A histidine on a surface loop, close to an arginine, marks one side of the binding site on the target, an MmcQ/YjbR family DNA-binding protein from Hyphomicrobiales. The rest of the site is largely β-strand, with hydrophobic side chains set among basic ones. The binder is a 79-residue miniprotein. All structures and outcomes here are computed, and none has been tested by experiment.

Target sequence: MGAHVWKVGIPGEKTSKVFAIARQDEGDETPRVTFKVSDIGYEILRDAPGCIPAPHLASRGMKWIQWRSPETLSWDALLEHIAESHALVVPGLTKAVRRSVGLLAAE

Starting binder sequence: NSEEYEKYLEKGELYDGNPVYRSKRSGIEYIIDKELGELWIIDPKKDEIYAVDVEGMSDEEVIEKQILPEEEEEEEEEQ

Predicted structure:
Amino acid sequence: MGAHVWKVGIPGEKTSKVFAIARQDEGDETPRVTFKVSDIGYEILRDAPGCIPAPHLASRGMKWIQWRSPETLSWDALLEHIAESHALVVPGLTKAVRRSVGLLAAE
Amino acid sequence: NSEEYEKYLEKGELYDGNPVYRSKRSGIEYIIDKELGELWIIDPKKDEIYAVDVEGMSDEEVIEKQILPEEEEEEEEEQ
């Protein structure tokens, strides 16, 4: 069994934010890749062949998708979604940094 | 021991073979992934997942040193 987690660090903390999780069971030819999506992305992908609402996470109301085969999303499209998940996670970090220097209060 | 953490946590289903511990107060969930040596913290309210390095720690050590202190701090903040 192999696993990989894509994370982005939180400034000043030892904790990281997760934006993608890949896990491949022994004997499987494709990994199961879980990633965060926008509200619109969730509605598109939750019923798409080769994708499911992320087990456990989606039942808690979280907008995460698990890719299980290239039936709808090719490998290249999966990589694009992993990058989009990263972009969804980063804004909270960026806003916190901006507030620490007082710039967001002017907006 | 198990009675102490049951004040704050419910032990639930498995996620990819790892137990899920759910906060009774907040609904935040904790998963100890032994293959990666990580504690995952799932916050449904924020729609976020966090990771903390816990390599080399037993489940009991993670609960006592990484999970329960956070749950106790959140209880104090509500007062």

At the outset, the binder's fifth strand pairs with the target through backbone hydrogen bonds, Ile49 to target Val18 and Ala51 to target Ser16. Acidic binder residues face the target's Lys7, Lys17, Arg23 and Arg60. Each variant is made from, and compared with, the working design, meaning the best one so far.

With glutamate in place of Gln66, the binder's predicted grip on the target neither tightens nor loosens appreciably. The glutamine, in the second helix, has no steady partner, whereas glutamate forms a salt bridge with target Lys14. An ion pair with a flexible loop lysine may gain little over leaving both charges in water. The swap is not kept.

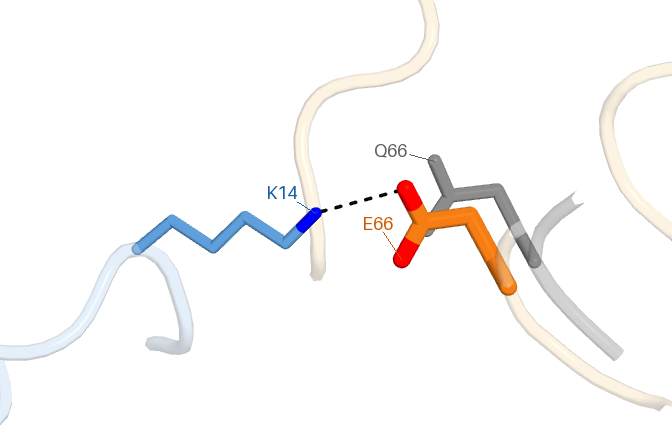
Glutamate in place of Gln66 beside target Lys14, with the old side chain gray, the new one orange and target residues blue. Each close-up shows one of several predicted models, with close polar atoms joined by dashes; the text counts only contacts that most of the models share.

Once tyrosine is introduced in place of Asp47, the modelled interaction weakens. The aspartate, in the fifth strand, hydrogen-bonds to target Trp64 and the backbone of target Lys63, while its own backbone bonds to target Lys36. Tyrosine loses these bonds and simply rests against target Gly61 and Met62. The ring seems a poor substitute for a compact hydrogen-bond acceptor, and Asp47 stays.

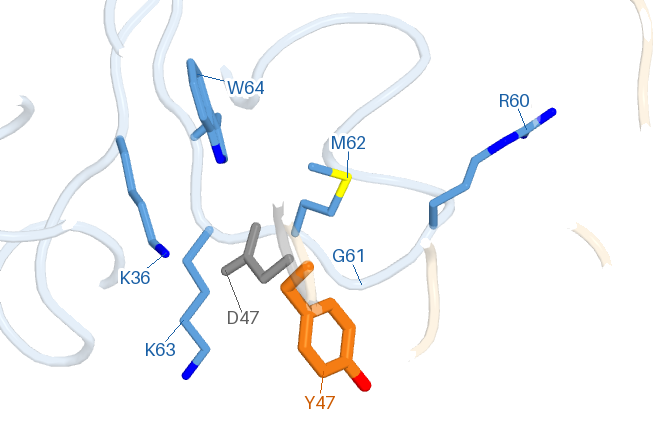
Tyrosine in place of Asp47, with target Lys36, Met62, Lys63 and Trp64.

Compared with the working design, a variant carrying methionine in place of Glu13, lysine in place of Glu38 and leucine in place of Ile49 shows a predicted loss of affinity. Binder Glu13 had engaged target His56 and Arg60, and Glu38 had paired with target Lys7; neither replacement finds a partner. Leu49 retains most of the isoleucine's contacts but lets go of target Met62, and the backbone bond from Ala51 to target Ser16 disappears. Removing acids from a basic surface is a plausible cause, though the swaps cannot be separated. All are discarded.

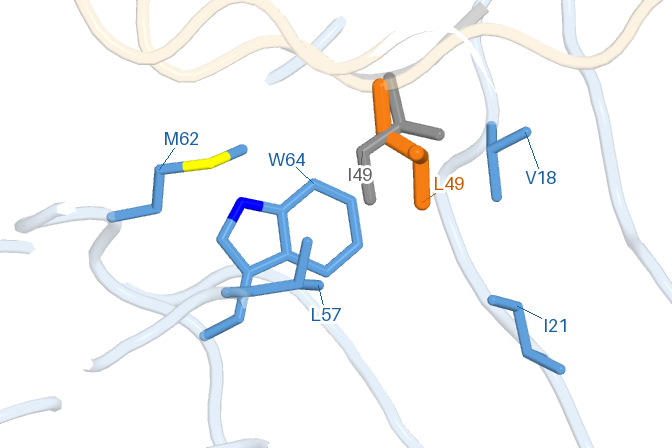
Leucine in place of Ile49, with target Val18, Leu57, Met62 and Trp64.

Per the model, phenylalanine in place of Tyr50 probably leaves recognition of the target intact. Either ring lies against target Ile10, Thr15 and Lys17, suggesting that the hydroxyl contributes little. The working design keeps its tyrosine.

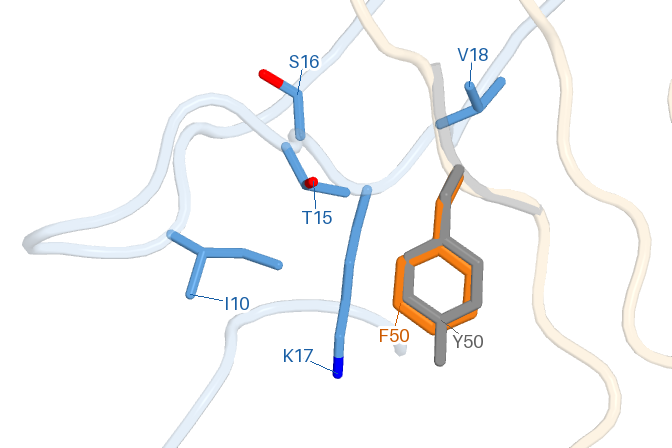
Phenylalanine in place of Tyr50, with target Ile10, Thr15 and Lys17.

If the binder takes leucine in place of Glu35, alanine in place of Leu36 and glutamine in place of Ile42, predicted binding goes down. The two loop swaps remove a salt bridge to target Arg23 and a contact with target Ala3. In the fourth strand, Gln42 still reaches target Leu57 but no longer Met62, and binder Glu13 loses its polar bonds to target His56 and Arg60. Thinner hydrophobic packing may be part of the cost. None of the swaps is retained.

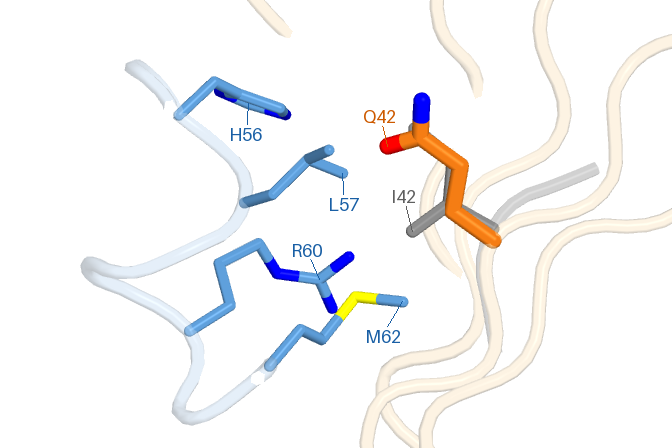
Glutamine in place of Ile42, with target Leu57 and Met62.

With leucine in place of Trp40, the modelled grip tightens. The tryptophan, in the fourth strand, lies against target Val5 and Ile21, while leucine only grazes target Val18 and Ile21. Nearby, binder Leu36 picks up target His4. The direct contacts do not explain the gain, although a smaller side chain may let its neighbours settle more comfortably. This variant becomes the working design.

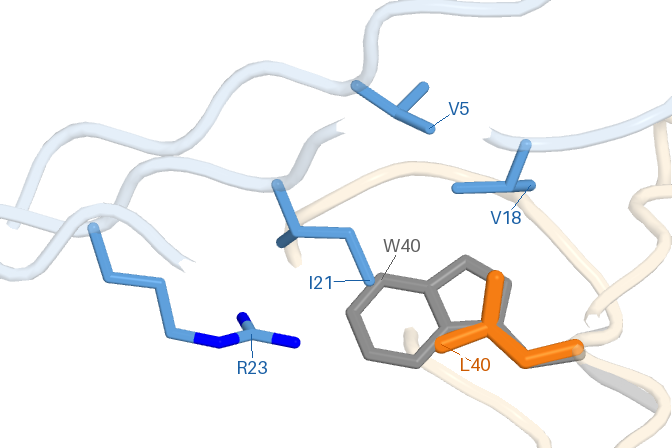
Leucine in place of Trp40, with target Val5, Val18 and Ile21.

Once aspartate in place of Glu29, glutamate in place of Tyr50 and alanine in place of Glu76 are introduced, the computed interaction strengthens. Asp29, in the third strand, preserves the hydrogen bond to target His56 and the salt bridge to target Arg60. That arginine now also touches binder Arg22 and bonds to the backbone of binder Gly27, perhaps because the shorter acid draws it closer. Glu50 keeps contact with target Thr15 but not Lys17, and position 76 is off the interface. No single swap can be credited, and all three are carried forward.

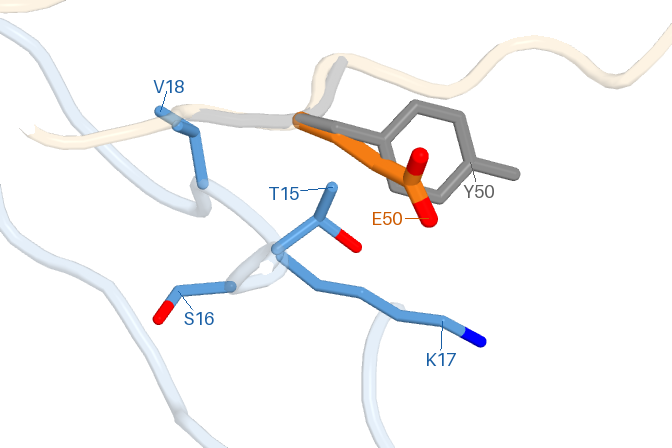
Glutamate in place of Tyr50, with target Thr15 and Lys17.

Against the new working design, a binder with aspartate in place of Glu4, lysine in place of Gly12 and glutamate in place of Gln66 shows essentially no change in predicted affinity. Positions 4 and 12 have no steady hold on the target before or after. Glu66 turns a glancing contact with target Lys14 into a salt bridge, again without evident benefit. The swaps are set aside.

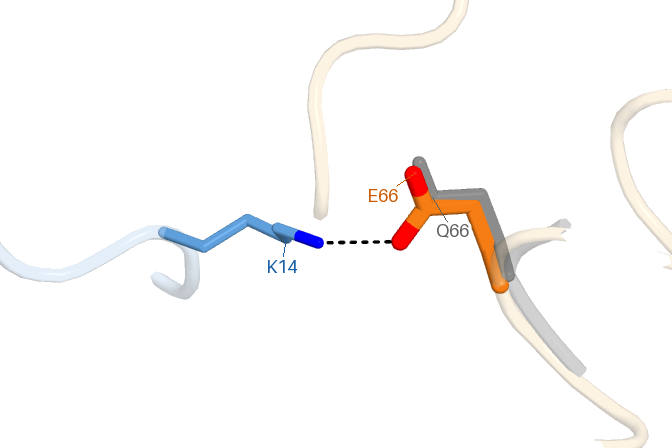
Glutamate in place of Gln66, with target Lys14.

According to the model, combining glutamate in place of Leu36, leucine in place of Glu50 and serine in place of Val52 probably impairs recognition. Leu36 covers target Ala3, His4 and Val5, of which glutamate retains only Ala3. Ser52 scarcely reaches target Thr15, on which the valine had rested, and binder Tyr15 parts from target Pro55. Leu50 adds contact with target Lys17, but the loss of nonpolar cover at either end may outweigh it. The working design stands.

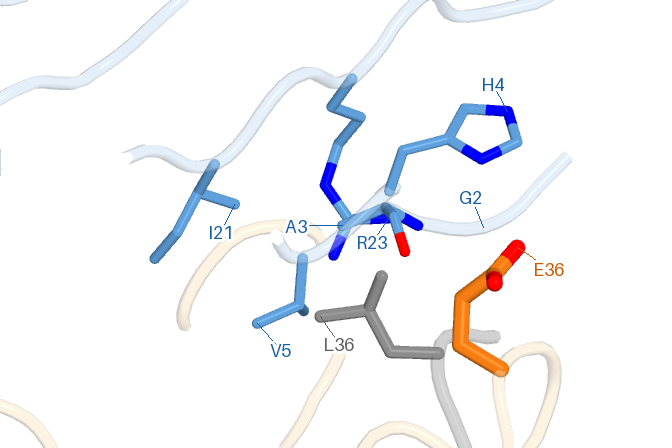
Glutamate in place of Leu36, with target Ala3, His4 and Val5.

If tyrosine goes in place of Asp33, predicted binding stays about where it was. This third-strand position trades a salt bridge with target Arg23 for a hydrogen bond to the same residue and packing against target Ala3. Meanwhile, binder Asp16 loses its own bridge to that arginine and binder Tyr15 leaves target Pro55. Gains and losses appear to cancel, so a charge is not indispensable here. Asp33 remains.

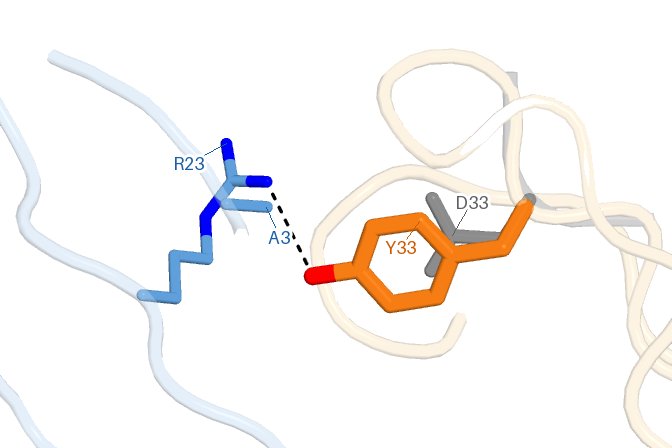
Tyrosine in place of Asp33, with target Ala3 and Arg23.

With glutamate in place of Gln66, now as the only swap in the current working design, the computed grip is much the same. The salt bridge to target Lys14 forms as before, and its repeated lack of effect suggests a peripheral contact. Gln66 is retained.

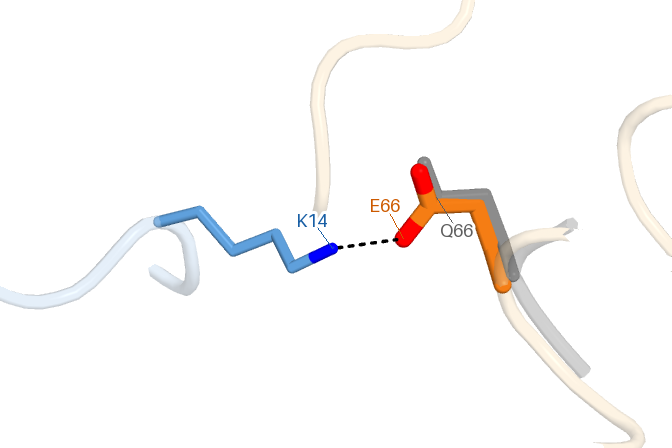
Glutamate in place of Gln66, shown with target Lys14.

Once the binder has tryptophan in place of Tyr15, tryptophan in place of Asp47 and aspartate in place of Glu48, the predicted interaction weakens. Trp15 remains against target His56, and Asp48 pairs with target Lys36 as well as Lys17. Trp47, however, replaces the aspartate's whole network with just a backbone bond to target Trp64, and binder Pro44 comes away from target Met62. The earlier tyrosine result makes position 47 the likeliest cause, though this variant does not isolate it. The swaps are dropped.

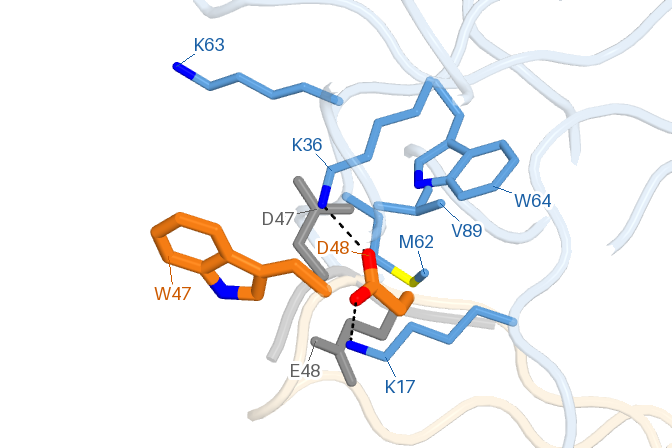
Tryptophan in place of Asp47 and aspartate in place of Glu48, with target Lys17, Lys36, Lys63 and Trp64.

Relative to the working design, a variant with glutamate in place of Asp16, lysine in place of Glu35 and histidine in place of Glu70 shows a predicted gain in affinity. Glu16, in a loop, still leans on target Arg23 and pairs with target Arg32, but no longer forms a salt bridge to Arg23. Lys35 also gives up a bridge to that arginine and only brushes target Ala3 and Asp25. His70 makes no steady contact, while binder Glu50 gains a hydrogen bond to target Thr15. These contacts offer no clear explanation, though fewer acids clustered together may ease repulsion within the binder. All three swaps enter the working design.

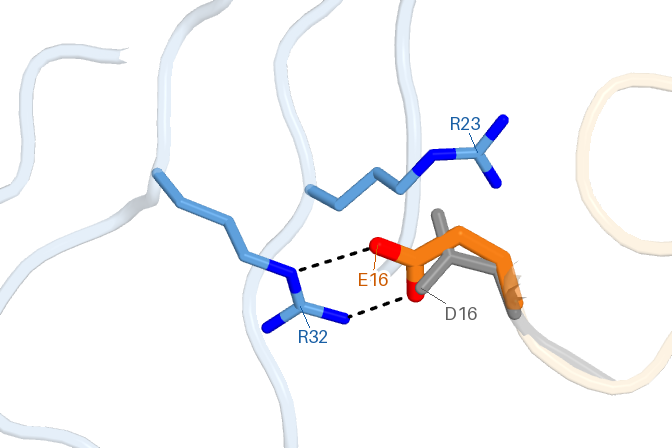
Glutamate in place of Asp16, with target Arg23 and Arg32.

Per the model, alanine in place of Tyr15, glycine in place of Asp33 and histidine in place of Glu73 together probably impair recognition. The first-strand tyrosine had rested on target His56, Asp33 had paired with target Arg23, and Glu73 with target Lys14. None of the replacements holds on to the target, and binder Glu16 shifts its bridge from target Arg32 to Arg23. Glycine may also loosen the strand. The variant is not adopted.

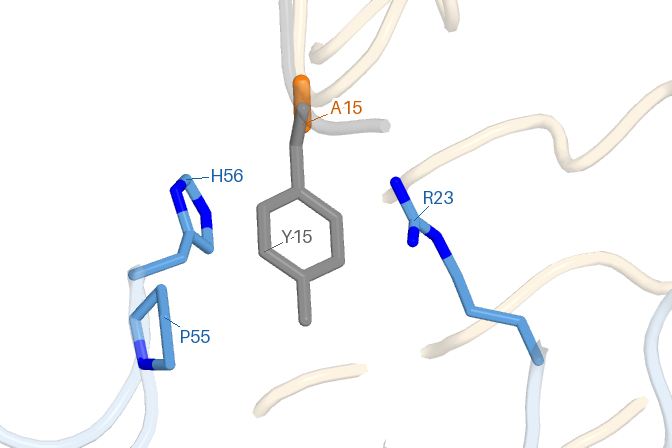
Alanine in place of Tyr15, with target Pro55 and His56.

If the binder receives asparagine in place of Asp33, isoleucine in place of Leu40 and tyrosine in place of Glu50, modelled binding falls. Asn33 releases target Arg23. Ile40 only skims target Val5, and binder Leu36 loses both that valine and target His4. Tyr50 packs against target Thr15 and Lys17 as the glutamate did, but without its hydrogen bond to Thr15. The cost may be shared among these losses, and nothing is kept.

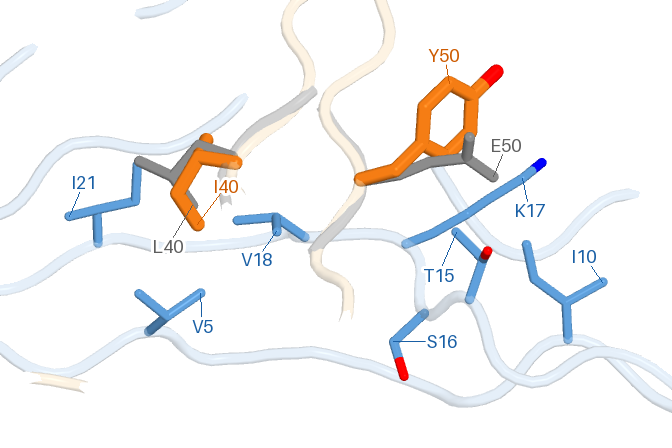
Tyrosine in place of Glu50 and isoleucine in place of Leu40, with target Val5, Thr15, Lys17 and Ile21.

With serine in place of Gly27, proline in place of Asp33 and valine in place of Ile49, the predicted grip loosens sharply. Val49 keeps the isoleucine's partners, target Val18, Leu57 and Trp64. The larger changes lie in the third strand: Ser27 lacks the backbone bond to target Arg60, binder Arg22 loses touch with that arginine, and Pro33 abandons target Arg23. Proline has no backbone NH and may distort the sheet, although its effect is not isolated. The working design is unchanged.

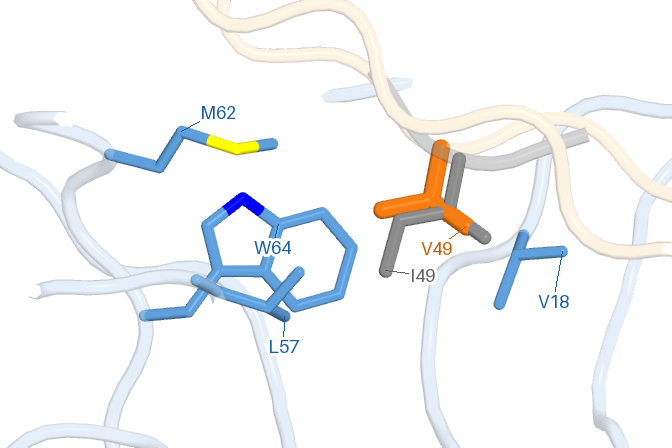
Valine in place of Ile49, with target Val18, Leu57 and Trp64.

Once histidine in place of Arg22, asparagine in place of Leu40 and threonine in place of Ala51 are introduced, the computed interaction weakens greatly. Binder Arg22, in the second strand, had packed against target Arg60 despite their like charges. His22 does not, and the bond from binder Gly27 to that arginine goes too. Asn40 makes no steady contact, and binder Leu36 again leaves target His4 and Val5. Thr51 preserves the strand pairing and adds contact with target Val18. A polar residue facing a hydrophobic patch and weaker support for target Arg60 could both contribute. These swaps are discarded.

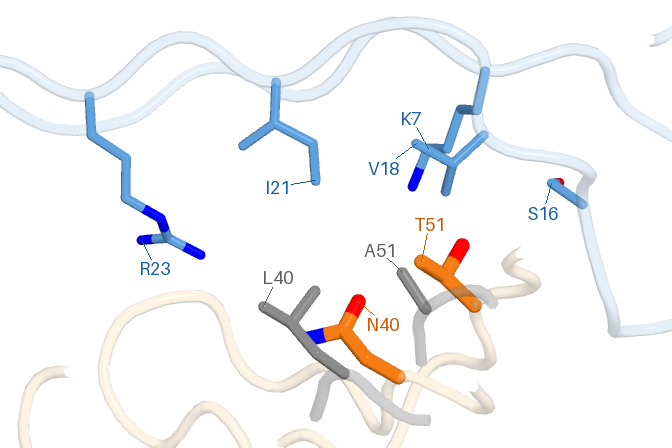
Threonine in place of Ala51 and asparagine in place of Leu40, with target Ser16, Val18 and Ile21.

The best design overall is therefore the working design, which carries Glu16, Asp29, Lys35, Leu40, Glu50, His70 and Ala76. It is predicted to bind far better than the starting binder, and its interface is modelled with confidence.

Final binder sequence: NSEEYEKYLEKGELYEGNPVYRSKRSGIDYIIDKKLGELLIIDPKKDEIEAVDVEGMSDEEVIEKQILPHEEEEEAEEQ

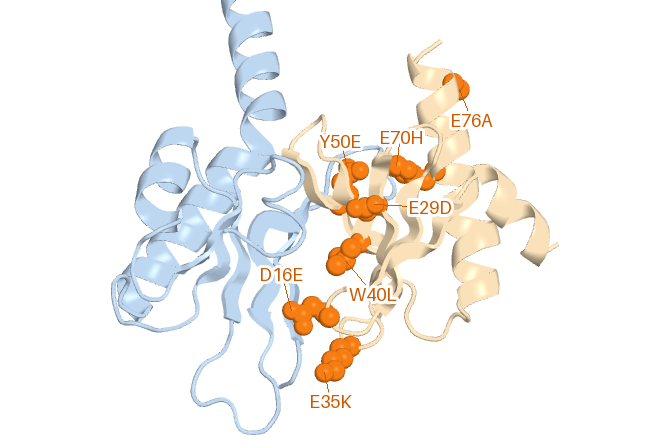
The final complex, with the target pale blue, the binder pale orange and side chains that differ from the start as orange spheres.

The predictions favor a binder that pairs a strand with target Ser16 and Val18 through positions 51 and 49. Beside this pairing, Asp47 supplies a small hydrogen-bond acceptor for target Lys63 and Trp64, while Ile49, Ile42 and Pro44 cover the hydrophobic patch formed by target Leu57, Met62 and Trp64. Leu36 lies over target Ala3 to Val5, and position 40 does better with leucine than with tryptophan. Around target His56 and Arg60, the favored arrangement is an aromatic ring at 15, a short acid at 29, glycine at 27 and arginine at 22. Acids at 16, 33, 38 and 48 meet target Arg32, Arg23, Lys7 and Lys17, respectively, though tyrosine also serves at 33.

The clearest thing to avoid is an aromatic residue at 47. Evidence from combined swaps also argues against polar residues at 36, 40 and 42, lysine at 38, and residues at 33 that cannot engage target Arg23, especially proline. More contacts are not always better in these models: a salt bridge from position 66 to target Lys14 brings no clear gain, whereas a smaller side chain at 40 does.